The target is chorismate mutase from a BD1-7 clade bacterium.

Target sequence: MSTSIFAVTRCPVDTLLVSDSTRYVYLKPTRLRLLMIVTMLFFPCSSWASEWSGVFSLMHQRLGWMQAVAVDKAHAHKPIEDIARETKVLASSVASAQKAGLDAESTRHFFQTQIAVAKAIQYRWMAEYVVSGAPKSEYSLQKDIRPKLIDLGHSMVASIAVALSQEGALTAQDLTAFENTLSLPMLHDGDKKALFESLRAIRLQDHR

Starting nanobody, numbered sequentially along its chain: EVQLVESGGGLVQAGGSLRLSCVASGITSDDNNLAWYRQPPGNERDWVATIAYGLTEEADSVKGRFTVSRDNAKNTLYLQMNSLEPEDTATYYCWDRYSNIWGQGTLVTVSS

The predicted pose of the binder on its target:
């Protein structure tokens, strides 16, 4: 789970702080200064990963578990939908969002959308498994998968709050990067659009 | 530094109840992902229950009999064990998934 995106932000003028020393190719000072200046002028600070790209990665990771969930449910003959648990997961996610300074209703809508898409992926895999049989289960839903999903969901909440605070709301220009990151089997283009629009709608609390 | 200290183990007759406690220190959030495991004599550790962000899961072998909960004010994880059977005899461990820190365990012996 990667909140470990070190975002040493930005304009790396400090990269002229060479760690010295033992690997000298001597350059004439004038040419070296000119090269460094030109390099800095052409190095866009935007080459660093954004906070939003970390959010997209967490969403990709969480949705990536849905095949394993479907495999476990196929072998255990459990239904995909579990309204009672989905209700508790939603309430827990919204509570975490409020603690992180996010608006409850816009966040609720996002998690409702994510739950719906997660179920859609599971149903699509289950349809395949009706015909082909499910592959061997490597993970227990209760022991292995659900703790990871909970961790990813709450890391996602924290990362959304940071991204909104530092970078502001997503715009339509972010959709391509979002769709490229959320490349998974059984995740359809319409699902990605619904997820993106609900994520884009999340707001900070008014009195943060 | 995360530290976990279990207590509440002991000898109990089959059909009885015990409540185990795990006092957590060094955990900065009320929402940590904490679990109970148990190790029966001569066997490997088995997962028993997890609580994270108010969501709980229990192993099928204890579902309906054991309940995991957390008291955030005391930074304490609980395992309420009812309808105990001799097969529940084990050393019970508390585990923090984030730090991968284990407690030292508390022994539960269920006699017939």

Nothing here rests on binding measurements; every structure and outcome is a prediction.

## Positions 98 and 100

Is a mutant with Tyr98→Asp and Asn100→Asp predicted to bind more tightly than the starting design, our first reference?

No, about as tightly. In the binder's CDR3 loop, Tyr98 hydrogen-bonds to and rests against the target's Asp151. Aspartate gives this up and brings a like charge near Asp151, while position 100 makes no lasting contact either way. The contacts do not explain why this costs so little. The reference stays.

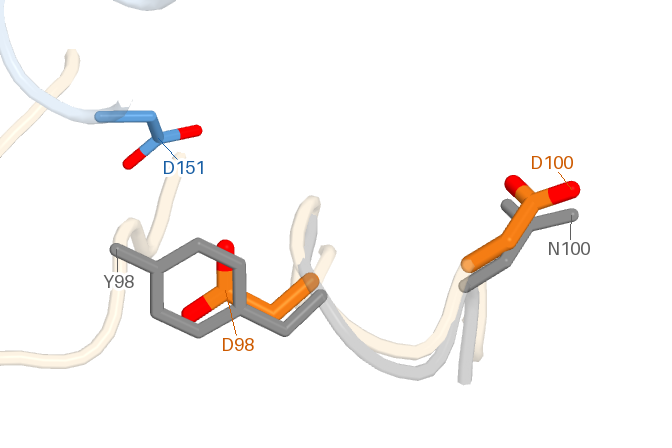
Tyr98→Asp and Asn100→Asp with target Asp151, showing old side chains in gray, new ones in orange and target residues in blue. Only one of the repeated predictions is pictured each time, with dashes for its possible hydrogen bonds; a bond that most other predictions lack is treated as absent in the text.

## Positions 55 and 98

Does combining Leu55→Asn with Tyr98→Pro affect how the binder holds the target?

It seems to: predicted binding weakens sharply, and neither change is kept. Leu55, in CDR2, nestles against the target's Lys88, Val89, Ser92 and Ile150. Asparagine is a polar substitute on this largely greasy patch, and proline restricts the CDR3 backbone. Either could be responsible, as the mutant has no reliable pose to inspect.

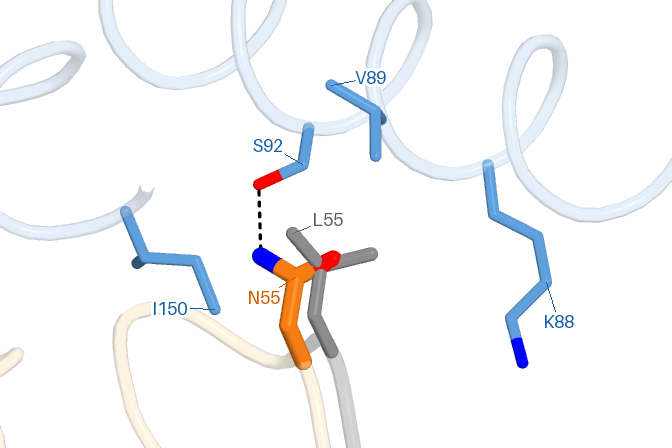
Leu55→Asn with target Lys88, Val89, Ser92 and Ile150.

## Positions 33 and 98

With Asn33→Ile and Tyr98→His, would you expect a stronger or weaker binder?

Stronger, by prediction. Asn33, in CDR1, hydrogen-bonds to the target's Asp151 and the backbone of Pro147; isoleucine trades those bonds for nonpolar contact with Pro147. His98 preserves the tyrosine's hydrogen bond to Asp151, and the binder's Arg97 no longer lies near the like-charged target Lys148. The credit cannot be divided between the changes, and both enter the new reference.

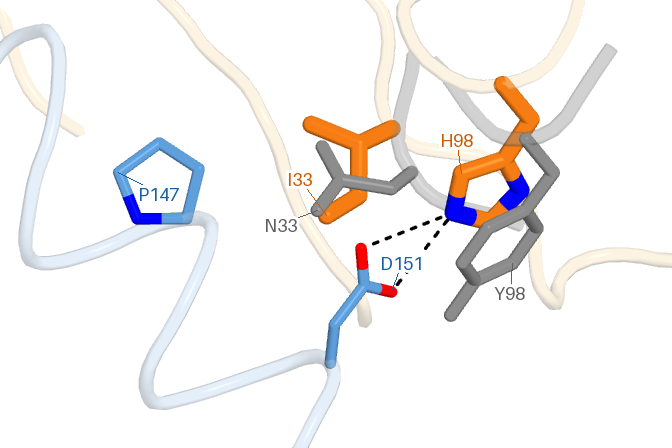
Asn33→Ile and Tyr98→His with target Pro147 and Asp151.

## Positions 53 and 98

Does Tyr53→Asn with His98→Glu favour binding or disfavour it?

The pair strongly disfavours it in the prediction, so the reference stands. Tyr53, in CDR2, lies against the target's Ile150 and His154, and His98 bonds to its Asp151. No trustworthy pose emerges for the mutant. Losing the ring is a plausible cause, though glutamate could also repel Asp151.

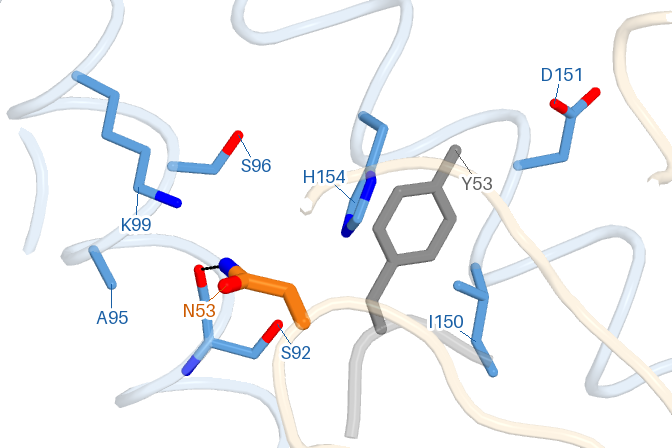
Tyr53→Asn with target residues including Ser92, Ile150 and His154.

## Position 57

Does Glu57→Asp disrupt the binder's association with the target?

No, it is predicted to promote association and joins the reference. This CDR2 acid keeps its salt bridges to the target's Arg85 and Arg146, though it loses a hydrogen bond to Gln142, and the binder's His98 rests less closely on target Asp151. The backbone of neighbouring Thr56 gains a hydrogen bond to Arg85. The shorter side chain may let the loop settle closer while preserving the charge pairing.

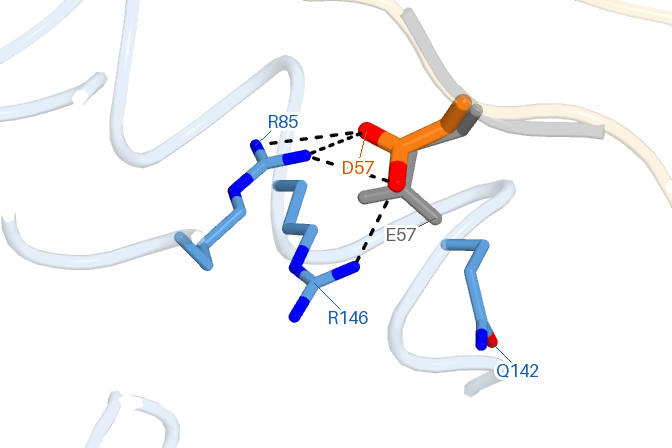
Glu57→Asp with target Arg85, Gln142 and Arg146.

## Position 55

Would dropping Leu55→Asp from the panel mean missing a better binder?

No, predicted binding declines, and leucine stays. Aspartate forms salt bridges with the target's Arg85 and Lys88 but gives up leucine's contact with Val89 and Ser92. The binder's Thr56 and Asp57 lose their bonds to Arg85, and its Tyr53 swaps a bond to Ser92 for one to Asp151. The new charge pairs apparently fail to repay the lost packing and rearranged loop.

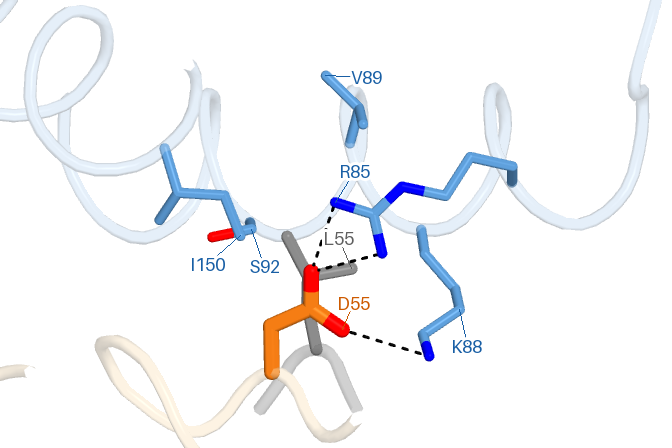
Leu55→Asp with target Arg85, Lys88, Val89, Ser92 and Ile150.

## Positions 33 and 53

Is the mutant with Ile33→Asp and Tyr53→Phe expected to bind more tightly than the reference?

No, less tightly, so it is set aside. In the current reference, Ile33 sits against the target's Pro147 and Ile150, whereas aspartate only grazes Pro147. Phe53 retains the tyrosine's contacts, including a backbone hydrogen bond to target Ser92. This points toward position 33, although neither change is tested alone.

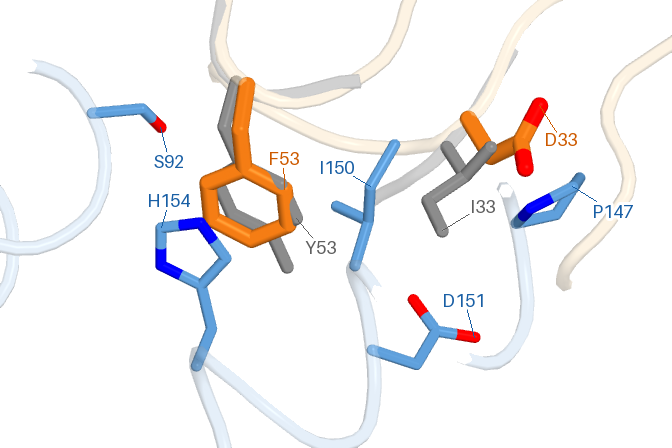
Ile33→Asp and Tyr53→Phe with target Ser92, Pro147, Ile150, Asp151 and His154.

## Positions 52 and 53

Do Ala52→Asp and Tyr53→Thr together affect binding?

They seem to: modelled binding becomes much weaker, and both are discarded. These adjacent CDR2 residues normally touch the target's Ile150. Aspartate would put a charge against that nonpolar side chain, and threonine cannot cover the area a ring does. Without a dependable pose, both explanations remain inferences.

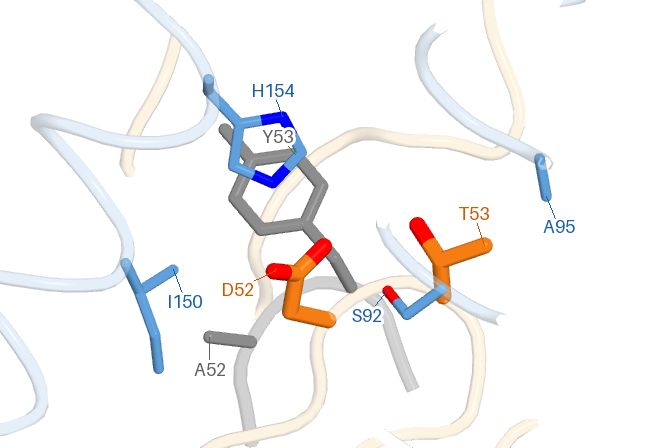
Ala52→Asp and Tyr53→Thr with target Ser92, Ala95, Ile150 and His154.

## Positions 55 and 57

Would Leu55→Phe with Asp57→Glu make a stronger or weaker binder?

Weaker, the prediction says, and the reference holds. Phenylalanine covers leucine's patch and also reaches target Arg85, while glutamate keeps the salt bridges. However, the binder's Tyr53 and Thr56 lose their backbone bonds to the target's Ser92 and Arg85. Bulkier side chains may push the loop outward, but returning to glutamate undoes an earlier gain and could explain the decline alone.

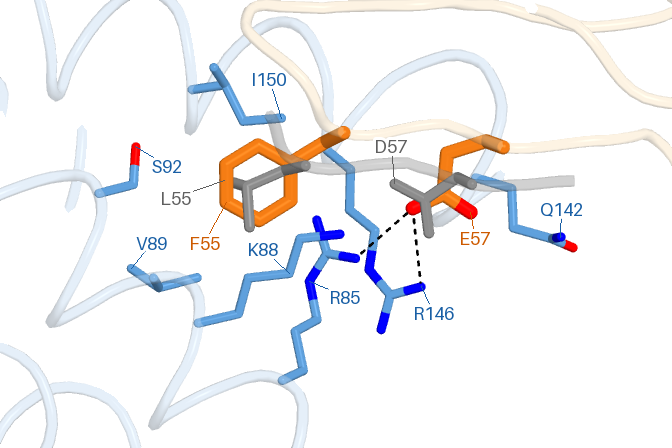
Leu55→Phe and Asp57→Glu with target residues including Arg85, Val89, Arg146 and Ile150.

## Positions 33 and 97

Do Ile33→Thr and Arg97→Lys favour binding or disfavour it?

Together they are predicted to disfavour it and are not kept. Threonine loses isoleucine's contact with the target's Pro147 and Ile150, merely brushing Asp151. In CDR3, lysine preserves arginine's salt bridge to Asp151 but leaves Pro147, and the binder's His98 loses its hydrogen bond. Uncovering Pro147 may outweigh gains elsewhere, such as a bond from binder Asp60 to target Gln142.

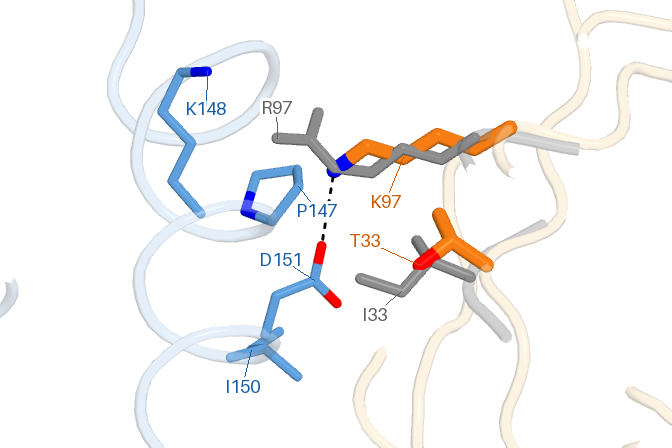
Ile33→Thr and Arg97→Lys with target Pro147, Lys148, Ile150 and Asp151.

## Positions 33 and 53

Does Ile33→Phe with Tyr53→Val disrupt association?

Yes, severely in the prediction, leaving the reference unchanged. The mutant cannot be placed on the target with confidence. Phenylalanine may crowd the space that Ile33 fills beside the target's Pro147 and Ile150, while valine may be too short to replace the ring against His154.

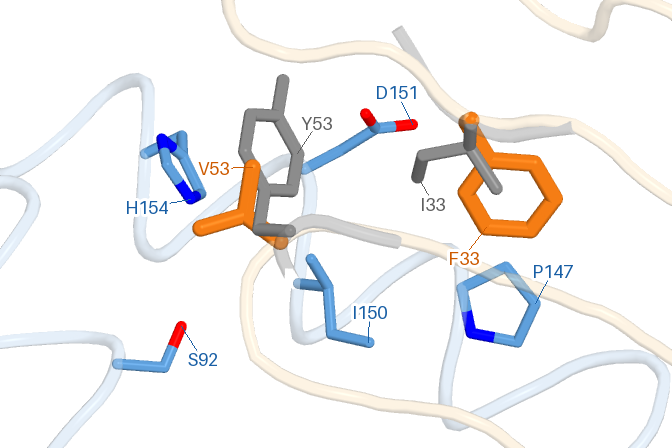
Ile33→Phe and Tyr53→Val, laid onto the earlier design's pose, with target Ser92, Pro147, Ile150, Asp151 and His154.

## Positions 33 and 98

Would leaving out the mutant with Ile33→Asn and His98→Asn mean missing a better binder?

No, it is predicted to bind about the same, and the reference stays. Asn33 gives up nonpolar packing but restores hydrogen bonds to the target's Asp151 and Pro147 backbone. Asn98 hardly reaches Asp151, to which histidine bonds. Well-placed hydrogen bonds thus seem a workable alternative to packing at position 33.

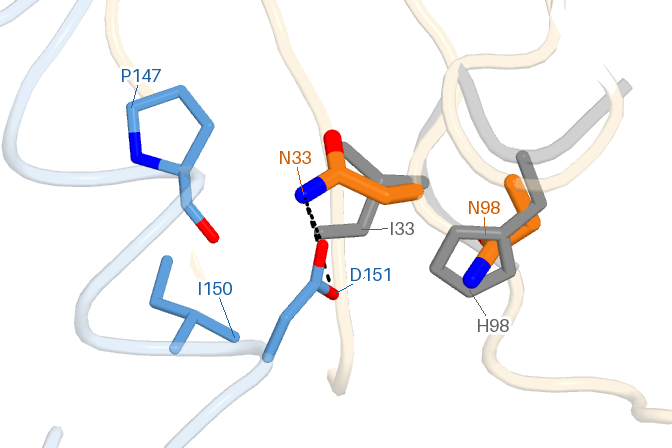
Ile33→Asn and His98→Asn with target Pro147, Ile150 and Asp151.

## Positions 33 and 53

Do Ile33→Trp and Tyr53→Phe give tighter predicted binding than the reference?

No, far looser, and neither is carried forward. Tryptophan touches the target's Pro147, Ile150 and Asp151, and Phe53 again keeps the tyrosine's contacts. Yet the binder's Ala52 comes off Ile150, its Arg97 leaves Pro147, and its His98 loses the bond to Asp151. The large ring at position 33 probably wedges its neighbours away.

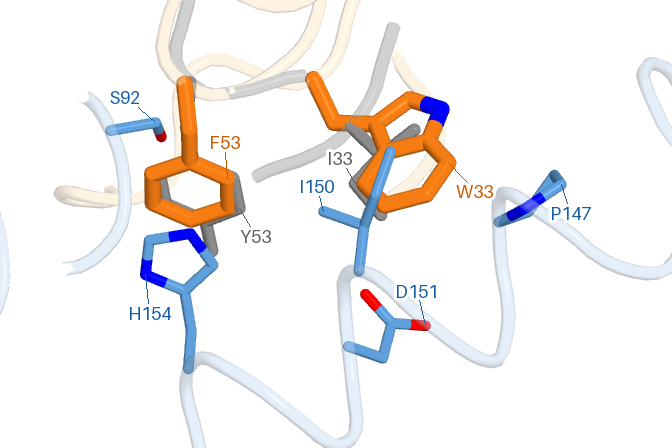
Ile33→Trp and Tyr53→Phe with target Ser92, Pro147, Ile150, Asp151 and His154.

## Position 55

Does Leu55→Tyr affect how the binder binds?

It seems to: computed binding weakens greatly, so leucine remains. Tyrosine hydrogen-bonds to target Arg85 but no longer rests on Ser92. The binder's Asp57 loses its salt bridge to Arg146, and the Thr56 backbone switches from Arg85 to Lys88. Despite new contacts with target Asp151 elsewhere, the ring appears too large for the loop to sit as before.

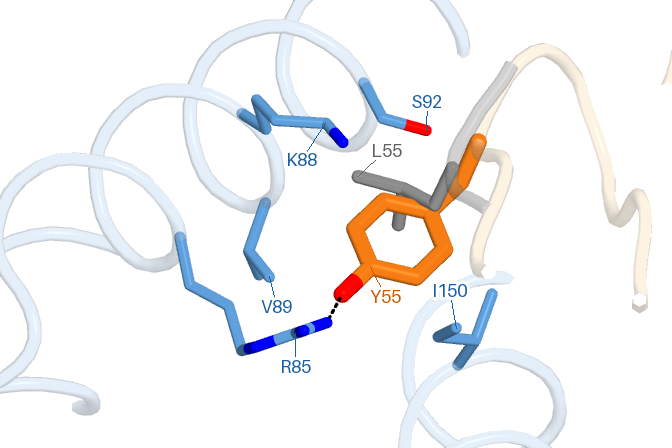
Leu55→Tyr with target Arg85, Lys88, Val89, Ser92 and Ile150.

## Positions 29 and 52

With Ser29→Val and Ala52→Gly, would you call the result a stronger or weaker binder?

Stronger, as modelled, and both changes are kept. Position 29, in CDR1, has no persistent target contact before or after. Gly52 loses most of alanine's contact with target Ile150, while the binder's Ile33 gains contact with Asp151. Removing a methyl group might let the loops settle, but the contacts give no clear explanation.

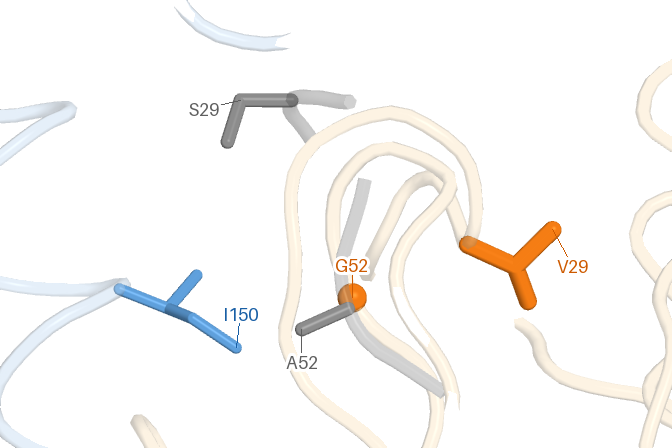
Ser29→Val and Ala52→Gly with target Ile150.

## What the predictions favour

The best design carries Ser29→Val, Asn33→Ile, Ala52→Gly, Glu57→Asp and Tyr98→His. It has a confidently modelled interface and is predicted to bind far better than the start.

Final sequence: EVQLVESGGGLVQAGGSLRLSCVASGITVDDNILAWYRQPPGNERDWVATIGYGLTDEADSVKGRFTVSRDNAKNTLYLQMNSLEPEDTATYYCWDRHSNIWGQGTLVTVSS

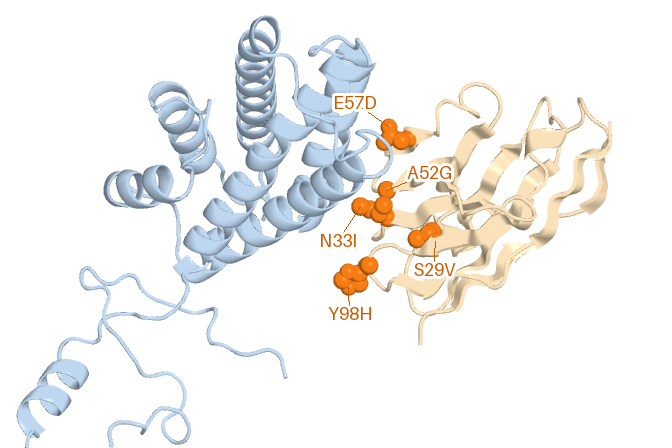
The final complex, with the target pale blue, the binder pale orange and side chains that differ from the start as orange spheres.

The predictions favour a closely fitted CDR2. Leucine at binder position 55 suits the patch around target Val89 and Ile150, and aspartate at 57 suits Arg85 and Arg146. An aromatic ring at 53 covers Ile150 and His154; every mutant lacking it fares far worse, though always alongside another change. Position 52 does well when small.

Binder position 33 suits isoleucine for packing on target Pro147, or asparagine for hydrogen bonding, while 98 seems more tolerant. The final binder also pairs Arg97 with target Asp151, pairs Asp30 and Asp31 with Lys99, and rests framework Trp47 on Gln142 and Lys143, though no mutant isolates these contributions.

The changes to avoid, by prediction, are large rings or acids at binder positions 33 and 55, and any added contact that displaces the bonds its neighbours already make.